# Fitting an antibody Fv to a Chthonomonas tetratricopeptide repeat

The site on this tetratricopeptide repeat from Chthonomonas mixed nonpolar and aromatic side chains with charged ones, across helices and their connecting loops. A binder had to cover the greasy surface without stranding polar groups away from water. All structures and binding effects here came from prediction, with none measured at the bench.

Target sequence: MDDPSLKPLAQKYAQAEAALKAHPNDANAKKAYVNAAYNYAHTIEYVSDKLEPVIKYRAALLLYRKALAVDPNNAPCEREKDQIEAIYRTMPGGVPQE

Starting Fv: VH: QVQLQQSGAELVKPGASVKISCKASGVTFNFFIINWVKQRPGKGLEWIGQIFPLNGRTNYNGKFKGKATLTADKSSSTAYMQLSSLSSEDSAVYFCARRDIFPYRPKEFYWGQGTSVTVSS VL: DIQMTQTTSSLSASLGDRVTISCRASQDIGYNVNWYQQKPDGTVKLLIYYANKLESGVPSRFSGSGSGTDYSLTISNLEQEDIATYFCQQFYGEPRTFGGGTKLEIK

Modelled complex:
């Protein structure tokens, strides 16, 4: 991501991801990962004004999906994922798979 | 210019229902999140909930579940909030506010002018 | 629910002054804070989004700062038009919640 305001969030996400990979069943590592992924995705989606919309929504969608893989019942992530996917369904390329 | 125009003031009796409208003009309604906010004098602002008109999905503050029902009509670019079983606690100014979520750059929240609801016997 | 606390409910200042309005969240909300201005006629507009980003068309004398649980709105070089009530609002969690507001008056 080319937005400097995202750098601290990307760093927190990378740290949480590494911790979860090291301790995949640790409840605290899961919670930290989901929180970091949500904050990073949410900031990309709502606040970055330096990224092209297609790039930012695809990046945010990926992160919300990753958070939901760890916590499938995370309502905020599910709602944001649903909103982004609904937008992509109106577009010629459809919903990104990856 | 994008504007949100809310319906006019309501004077209603306890136990009745009221439906407030919020009409968006100037842009495609489908790519907005419409938020609803209650303001009572001296009580500040309370978020009631939101609706995504593209797919009709709603999300409510639990305090307002059963009190407020949010809907949207894409063909008229209008969001609605119905308040049921009105009591004096429901007397307030109600705002709609939109947040753009697509496309080029997110647009900022625009607030409607507010709709005053007065519940009196 | 995430509580947003504005401990100063009202404040008076002179034209040209610099004021800072504080807002505290009951948990870390990761910059997910907006600041709104409500004029005396009831109209509301967004000033600052994501804690520190200035909304288009808002004068640069408005600025936001903070992180974690502590956030501030600063208004420099106060003008008569800045008479208003200022609210913080978190959008990290549900329900969305607002601070109690800070009413600004010009002496």
């Amino acid at each position: 991501m080319d937005d400097p305001s995202l750098k601290p969030l990307a760093q927190k996400y990378a740290q949480a991801e590494a911790a979860l990979k090291a301790h995949p069943n640790d409840a605290n590592a899961k919670k930290a990962y989901v929180n970091a992924a949500y904050n990073y995705a949410h900031t990309i989606e709502y606040v970055s004004d330096k990224l092209e919309p297609v790039i930012k929504y695809r990046a945010a969608l990926l992160l919300y999906r990753k958070a939901l893989a760890v916590d499938p019942n995370n309502a905020p992530c599910e709602r944001e994922k649903d909103q982004i996917e609904a937008i992509y369904r109106t577009m010629p390329g459809g919903v990104p798979q990856e | 210019q994008v504007q949100l125009q809310q319906s006019g003031a309501e004077l209603v009796k306890p136990g009745a229902s009221v439906k407030i409208s919020c009409k968006a003009s100037g842009v495609t309604f489908n790519f907005f999140i419409i938020n609803w906010v209650k303001q009572r004098p001296g009580k500040g602002l309370e978020w009631i909930g939101q609706i995504f008109p593209l797919n009709g999905r709603t999300n409510y503050n639990g305090k307002f579940k059963g009190k407020a029902t949010l809907t949207a009509d894409k063909s008229s670019s209008t969001a609605y909030m119905q308040l049921s079983s009105l009591s004096s606690e429901d007397s307030a100014v109600y705002f709609c506010a939109r947040r753009d979520i697509f496309p080029y750059r997110p647009k900022e929240f625009y607030w409607g002018q507010g709709t005053s609801v007065t519940v009196s016997s | 629910d995430i509580q947003m606390t504005q401990t100063t409910s009202s404040l008076s200042a002179s034209l040209g002054d610099r004021v800072t309005i504080s807002c505290r969240a009951s948990q870390d909300i990761g910059y997910n804070v907006n600041w709104y201005q409500q004029k005396p006629d009831g109209t509301v507009k967004l000033l600052i989004y994501y804690a520190n980003k200035l909304e288009s068309g808002v004068p640069s004398r408005f600025s936001g700062s903070g992180s974690g649980t502590d956030y501030s709105l600063t208004i420099s070089n106060l003008e008569q038009e800045d008479i208003a009530t200022y609210f913080c609002q978190q959008f990290y969690g549900e329900p969305r919640t607002f601070g109690g507001g800070t009413k600004l008056e010009i002496k």

Binder residues are marked HC (heavy chain) or LC (light chain), and unmarked residues belong to the target. Numbering runs sequentially along each chain rather than following an antibody scheme. Each variant was built on and compared with the template, the best design up to that point.

## CDR-H3 and CDR-L1

What HC P103T did, basically, was boost predicted binding greatly. The CDR-H3 proline had only grazed target P53 and Y57. The threonine made a backbone hydrogen bond to K56, as did neighboring HC Y104, although HC I101 lost its bond to Y57. Removing proline frees a backbone NH and relaxes the chain, which may have let the loop settle against the target. This variant became the template.

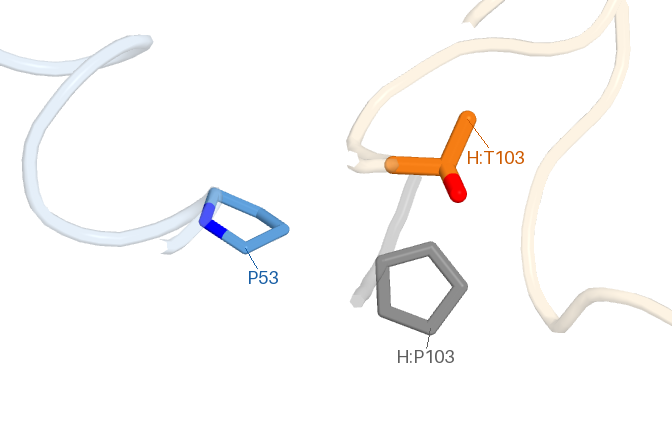
HC P103T near target P53, with the old side chain in gray, the new one in orange and the target in blue. Each close-up shows one of several predicted models, with close polar atoms joined by dashes; only those that persist from model to model count as bonds in the text.

Our calculations indicated that LC N32D disfavored complex formation. The CDR-L1 asparagine had lightly touched H42 and V47, while aspartate brushed only H42, and HC R99 stopped packing on Y46. A partly covered charge without a firm partner may have been costly. The template was kept.

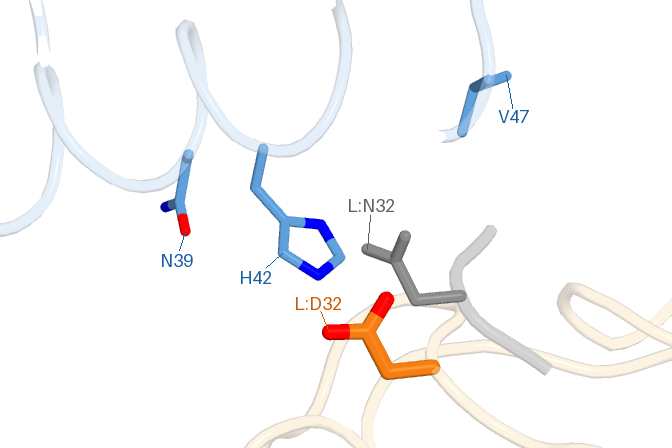
LC N32D with target N39, H42 and V47.

## The heavy-chain loops

With HC N55H + HC R105K, predicted binding weakened. In CDR-H2, histidine preserved the hydrogen bond to D82 and added packing on A86, though HC R57 lost its salt bridge with E78. In CDR-H3, lysine scarcely reached D49, where arginine had packed and formed a salt bridge. Keeping the charge had not kept the contact, but neither change was tested alone, and both were dropped.

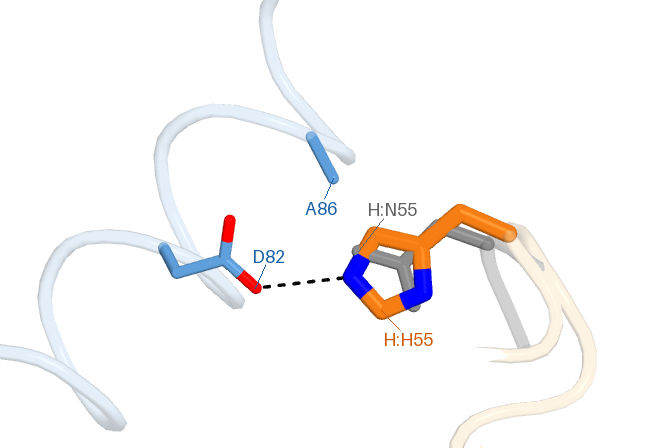
HC N55H beside target D82 and A86.

Provided HC Q50M + HC L54Y were present, the modelled hold on the target loosened sharply. Methionine gave up the glutamine's hydrogen bond to Q83. Leucine had covered A86, I87 and T90, whereas tyrosine rested only on T90. Either CDR-H2 loss could have contributed, and the template stayed.

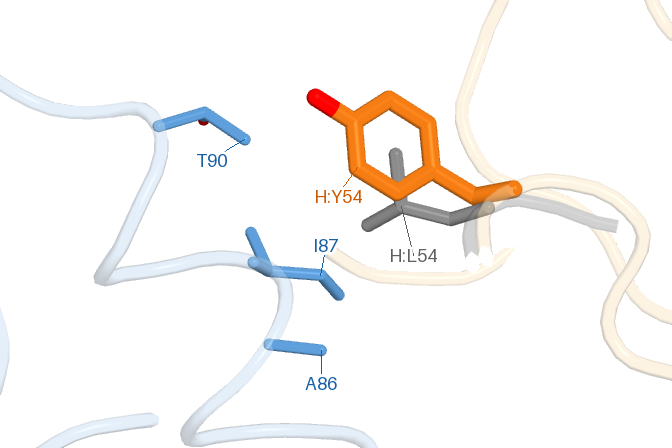
HC L54Y with target A86, I87 and T90.

What HC P106F did was reduce predicted binding severely. Both residues packed on Y46, so the contacts did not explain the drop. Proline may have helped shape CDR-H3 here, and it was retained.

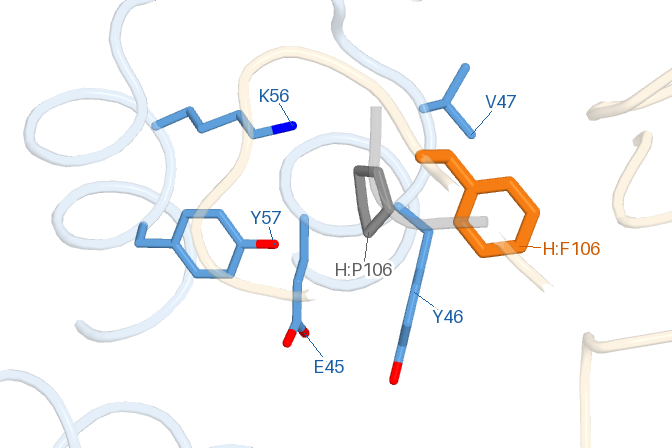
HC P106F near target E45, Y46 and V47.

Our calculations indicated that HC R57N + HC I101Y favored complex formation. Asparagine surrendered the arginine's salt bridges with E78 and D82. Isoleucine had packed only on I87, while tyrosine also reached Y57, Q83 and I84 and hydrogen-bonded to E80 and Q83. HC R99 gained a salt bridge with E80, and LC R96 a hydrogen bond to Y46. Together these gains apparently outweighed the losses, and the pair entered the template.

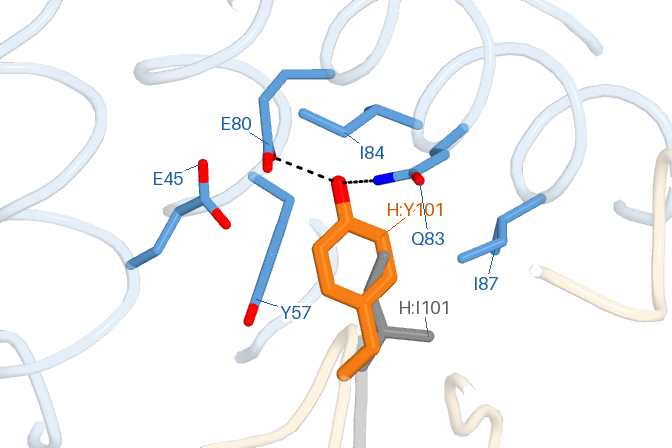
HC I101Y among target Y57, E80, Q83, I84 and I87.

## Around the target's acidic loop residues

With LC K53N, computed binding weakened. The CDR-L2 lysine had formed a salt bridge with D3, which the shorter, neutral asparagine could not replace. HC R99 also lost its links to Y46 and E80, so the cost may not have been purely local. Lysine stayed.

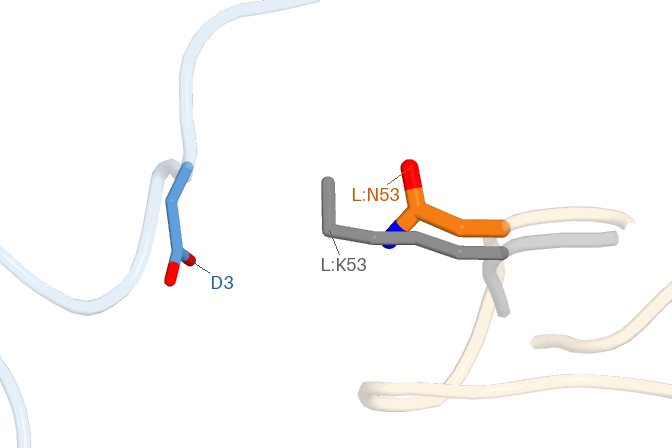
LC K53N near target D3.

When HC F52R + HC Y104V were present, the predicted hold loosened considerably. Arginine kept the phenylalanine's packing on Q83 but left I87. Valine preserved the backbone bond to K56 and traded the tyrosine's contact with L51 for one with D49. A charge beside nonpolar surface and a smaller side chain along the loop were both plausible liabilities. The pair was discarded.

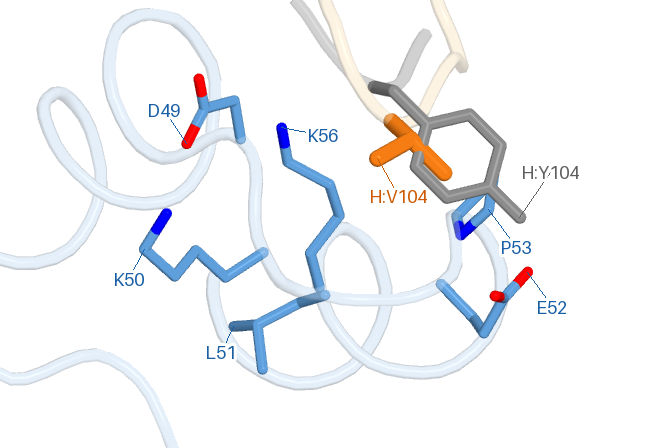
HC Y104V along target D49, L51, E52, P53 and K56.

What HC R105Y + LC N32G did was reduce modelled binding. Tyrosine still packed on D49 but could not form the arginine's salt bridge. Glycine removed the hydrogen bond that LC N32 now made to H42. Each change erased a polar contact, so the cost could not be apportioned, and neither was kept.

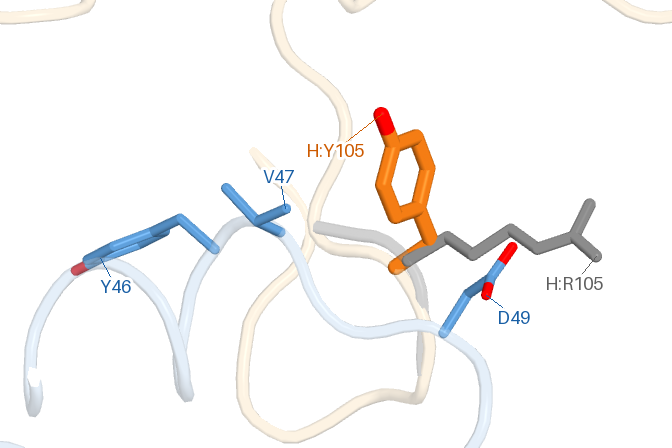
HC R105Y near target Y46, V47 and D49.

## The helical face and its neighboring loops

Our calculations indicated that HC P53L strongly disfavored complex formation. Neither residue made steady contact with the target, yet HC N55 left A86 and HC R99 lost Y46 and E80. The effect was probably indirect, perhaps through the shape of CDR-H2. The template stood.

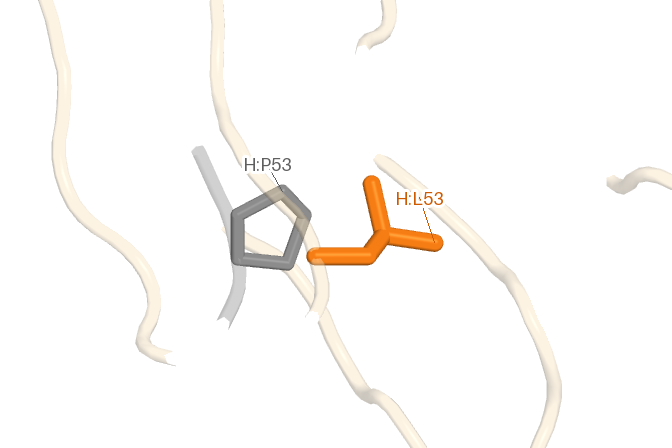
HC P53L, with no target residue close enough to draw.

With HC Y101L + LC G30L, predicted binding improved. HC L101 packed only on I87, giving up the tyrosine's wider packing and hydrogen bonds. LC L30 reached N39, where glycine had offered nothing. Meanwhile HC R99 gained a salt bridge with E45, HC I33 packed on Q83, and LC Y92 hydrogen-bonded to N35. The tyrosine's contacts thus seemed replaceable, though neither leucine could take sole credit. Both joined the template.

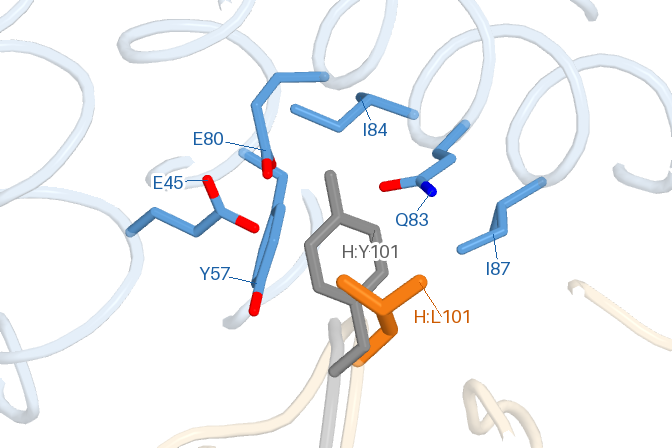
HC Y101L among target E45, Y57, E80, Q83 and I87.

Provided HC F102K + LC N32Y were present, the computed hold loosened drastically. The phenylalanine had nestled among target P53, V54, Y57, I87, Y88 and M91, with a backbone bond to Y57. Lysine merely skimmed P53 and Y57. The light-chain tyrosine replaced a hydrogen bond to H42 with packing and added bonds to N39 and T43, but HC R99 lost its salt bridges. Vacating the hydrophobic pocket was the likeliest cost, and the template was unchanged.

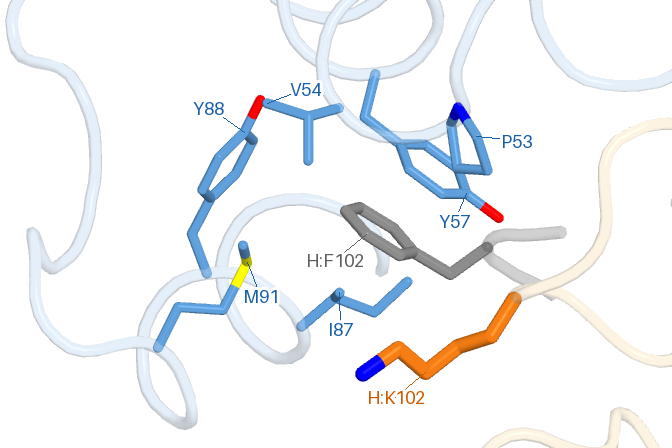
HC F102K with target P53, V54, Y57, I87, Y88 and M91.

What HC I33Y + LC F91R did was cut predicted binding steeply. In CDR-H1, tyrosine added a hydrogen bond to the existing packing on Q83. In CDR-L3, arginine kept the backbone bond to H42 but lost the phenylalanine's packing on Y46. HC R99 parted from E45 and E80, possibly disturbed by the added bulk or charge. Both changes were set aside.

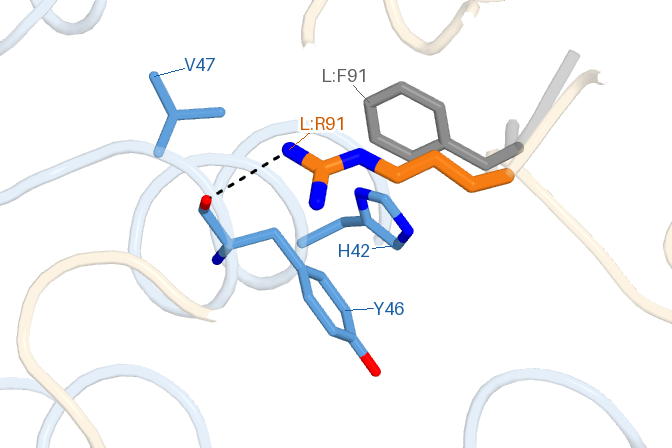
LC F91R beside target H42, Y46 and V47.

Our calculations indicated that HC F102L + HC Y104I heavily disfavored complex formation. Leucine withdrew from the phenylalanine's pocket and only brushed target P53. Isoleucine kept D49 and the backbone bond to K56 but lost the tyrosine's contacts with L51, E52 and P53. Hydrophobicity alone seemed insufficient without the reach of these rings, although their separate roles were unresolved. Both aromatics remained.

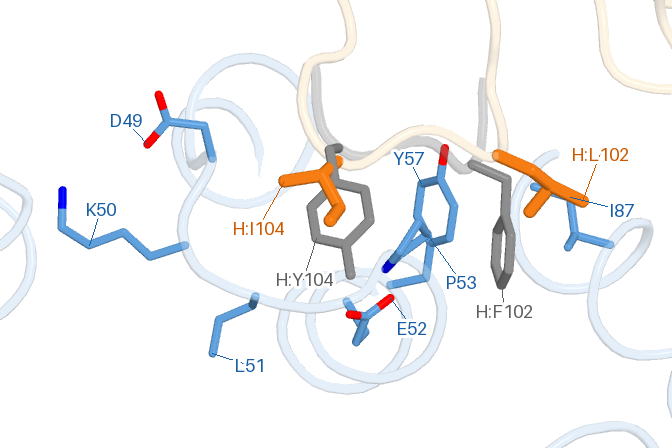
HC F102L + HC Y104I with target D49, L51, E52, P53, Y57 and I87.

With HC F31P, modelled binding weakened greatly. Proline still packed on I87, so the local contact offered little explanation. HC R99, however, lost its polar links to E45, Y46 and E80, suggesting that a constrained CDR-H1 backbone had shifted the wider fit. Phenylalanine stayed.

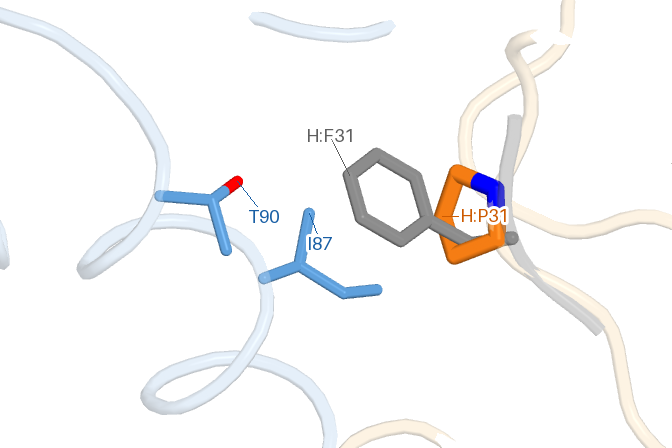
HC F31P near target I87 and T90.

When HC T103F + HC E108V were present, the predicted hold slackened drastically. Phenylalanine kept the threonine's backbone bond to K56 and gained nothing from its ring. Valine removed the glutamate's hydrogen bond to Y46. HC R99 again lost its salt bridges, and HC N59 its bond to R79. Either change might have unsettled this polar network, and neither was adopted.

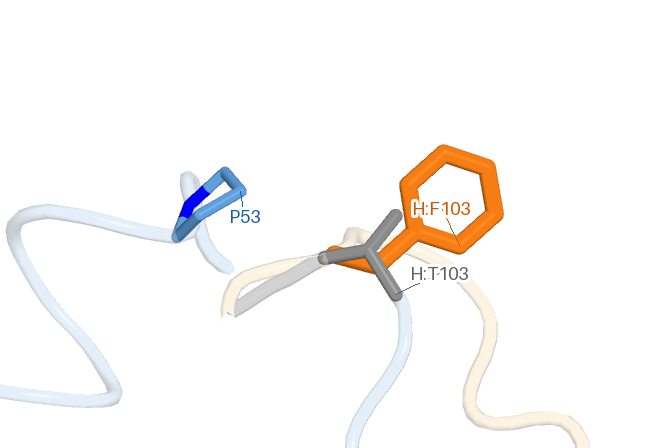
HC T103F near target P53.

What HC F52P did, basically, was leave predicted binding about as it was. Proline kept the packing on Q83 and lost I87, while HC P106 gained contact with E45. This ring therefore appeared dispensable, suggesting that the same loss of I87 did not by itself explain HC F52R + HC Y104V. With no clear gain, the template was kept.

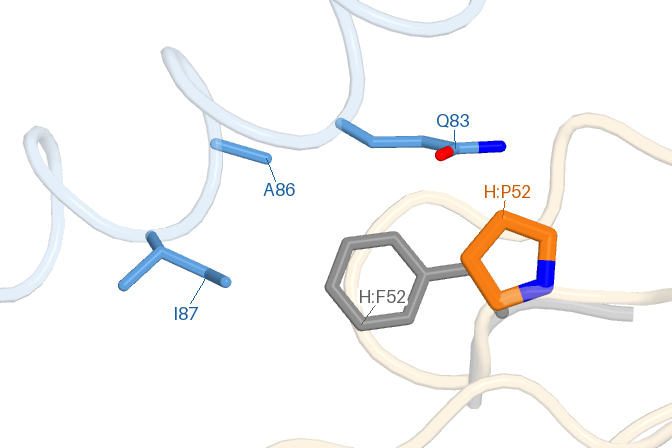
HC F52P with target Q83, A86 and I87.

## The assembled interface

The best design carried HC P103T + HC R57N + HC I101L + LC G30L. Its predicted binding was far better than that of the starting Fv, and its interface was modelled with confidence.

Final Fv: VH: QVQLQQSGAELVKPGASVKISCKASGVTFNFFIINWVKQRPGKGLEWIGQIFPLNGNTNYNGKFKGKATLTADKSSSTAYMQLSSLSSEDSAVYFCARRDLFTYRPKEFYWGQGTSVTVSS VL: DIQMTQTTSSLSASLGDRVTISCRASQDILYNVNWYQQKPDGTVKLLIYYANKLESGVPSRFSGSGSGTDYSLTISNLEQEDIATYFCQQFYGEPRTFGGGTKLEIK

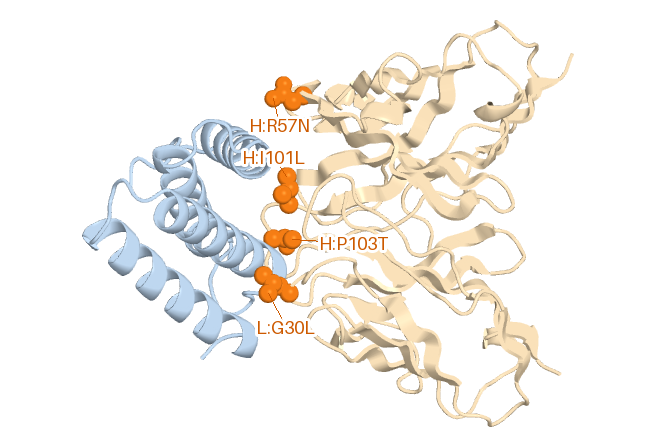
The final complex, with the target in pale blue, the binder in pale orange and side chains that differ from the start as orange spheres.

The predictions favored aromatic CDR-H3 side chains, with HC F102 in the pocket around Y57, I87, Y88 and M91, and HC Y104 along the loop from D49 to E52, though both were only changed in pairs. Between them, threonine was preferred to proline at HC 103, with backbone bonds to K56. Nonpolar HC F31, HC L54 and HC L101 covered I87, while LC F91 packed on Y46, and LC L30 and LC Y92 on N39.

Around this packing, the favored designs matched the target's polar groups: HC R99 with E45 and E80, HC R105 with D49, LC K53 with D3, LC E94 with R79, HC E108 and LC R96 with Y46, and neutral LC N32 with H42.

The predictions argued against shrinking or charging the CDR-H3 aromatics, placing an acid at LC 32, or removing the charge at LC 53. Proline needed judging position by position: it was worth keeping at HC 53 and HC 106, tolerated at HC 52, and best avoided at HC 31 and HC 103.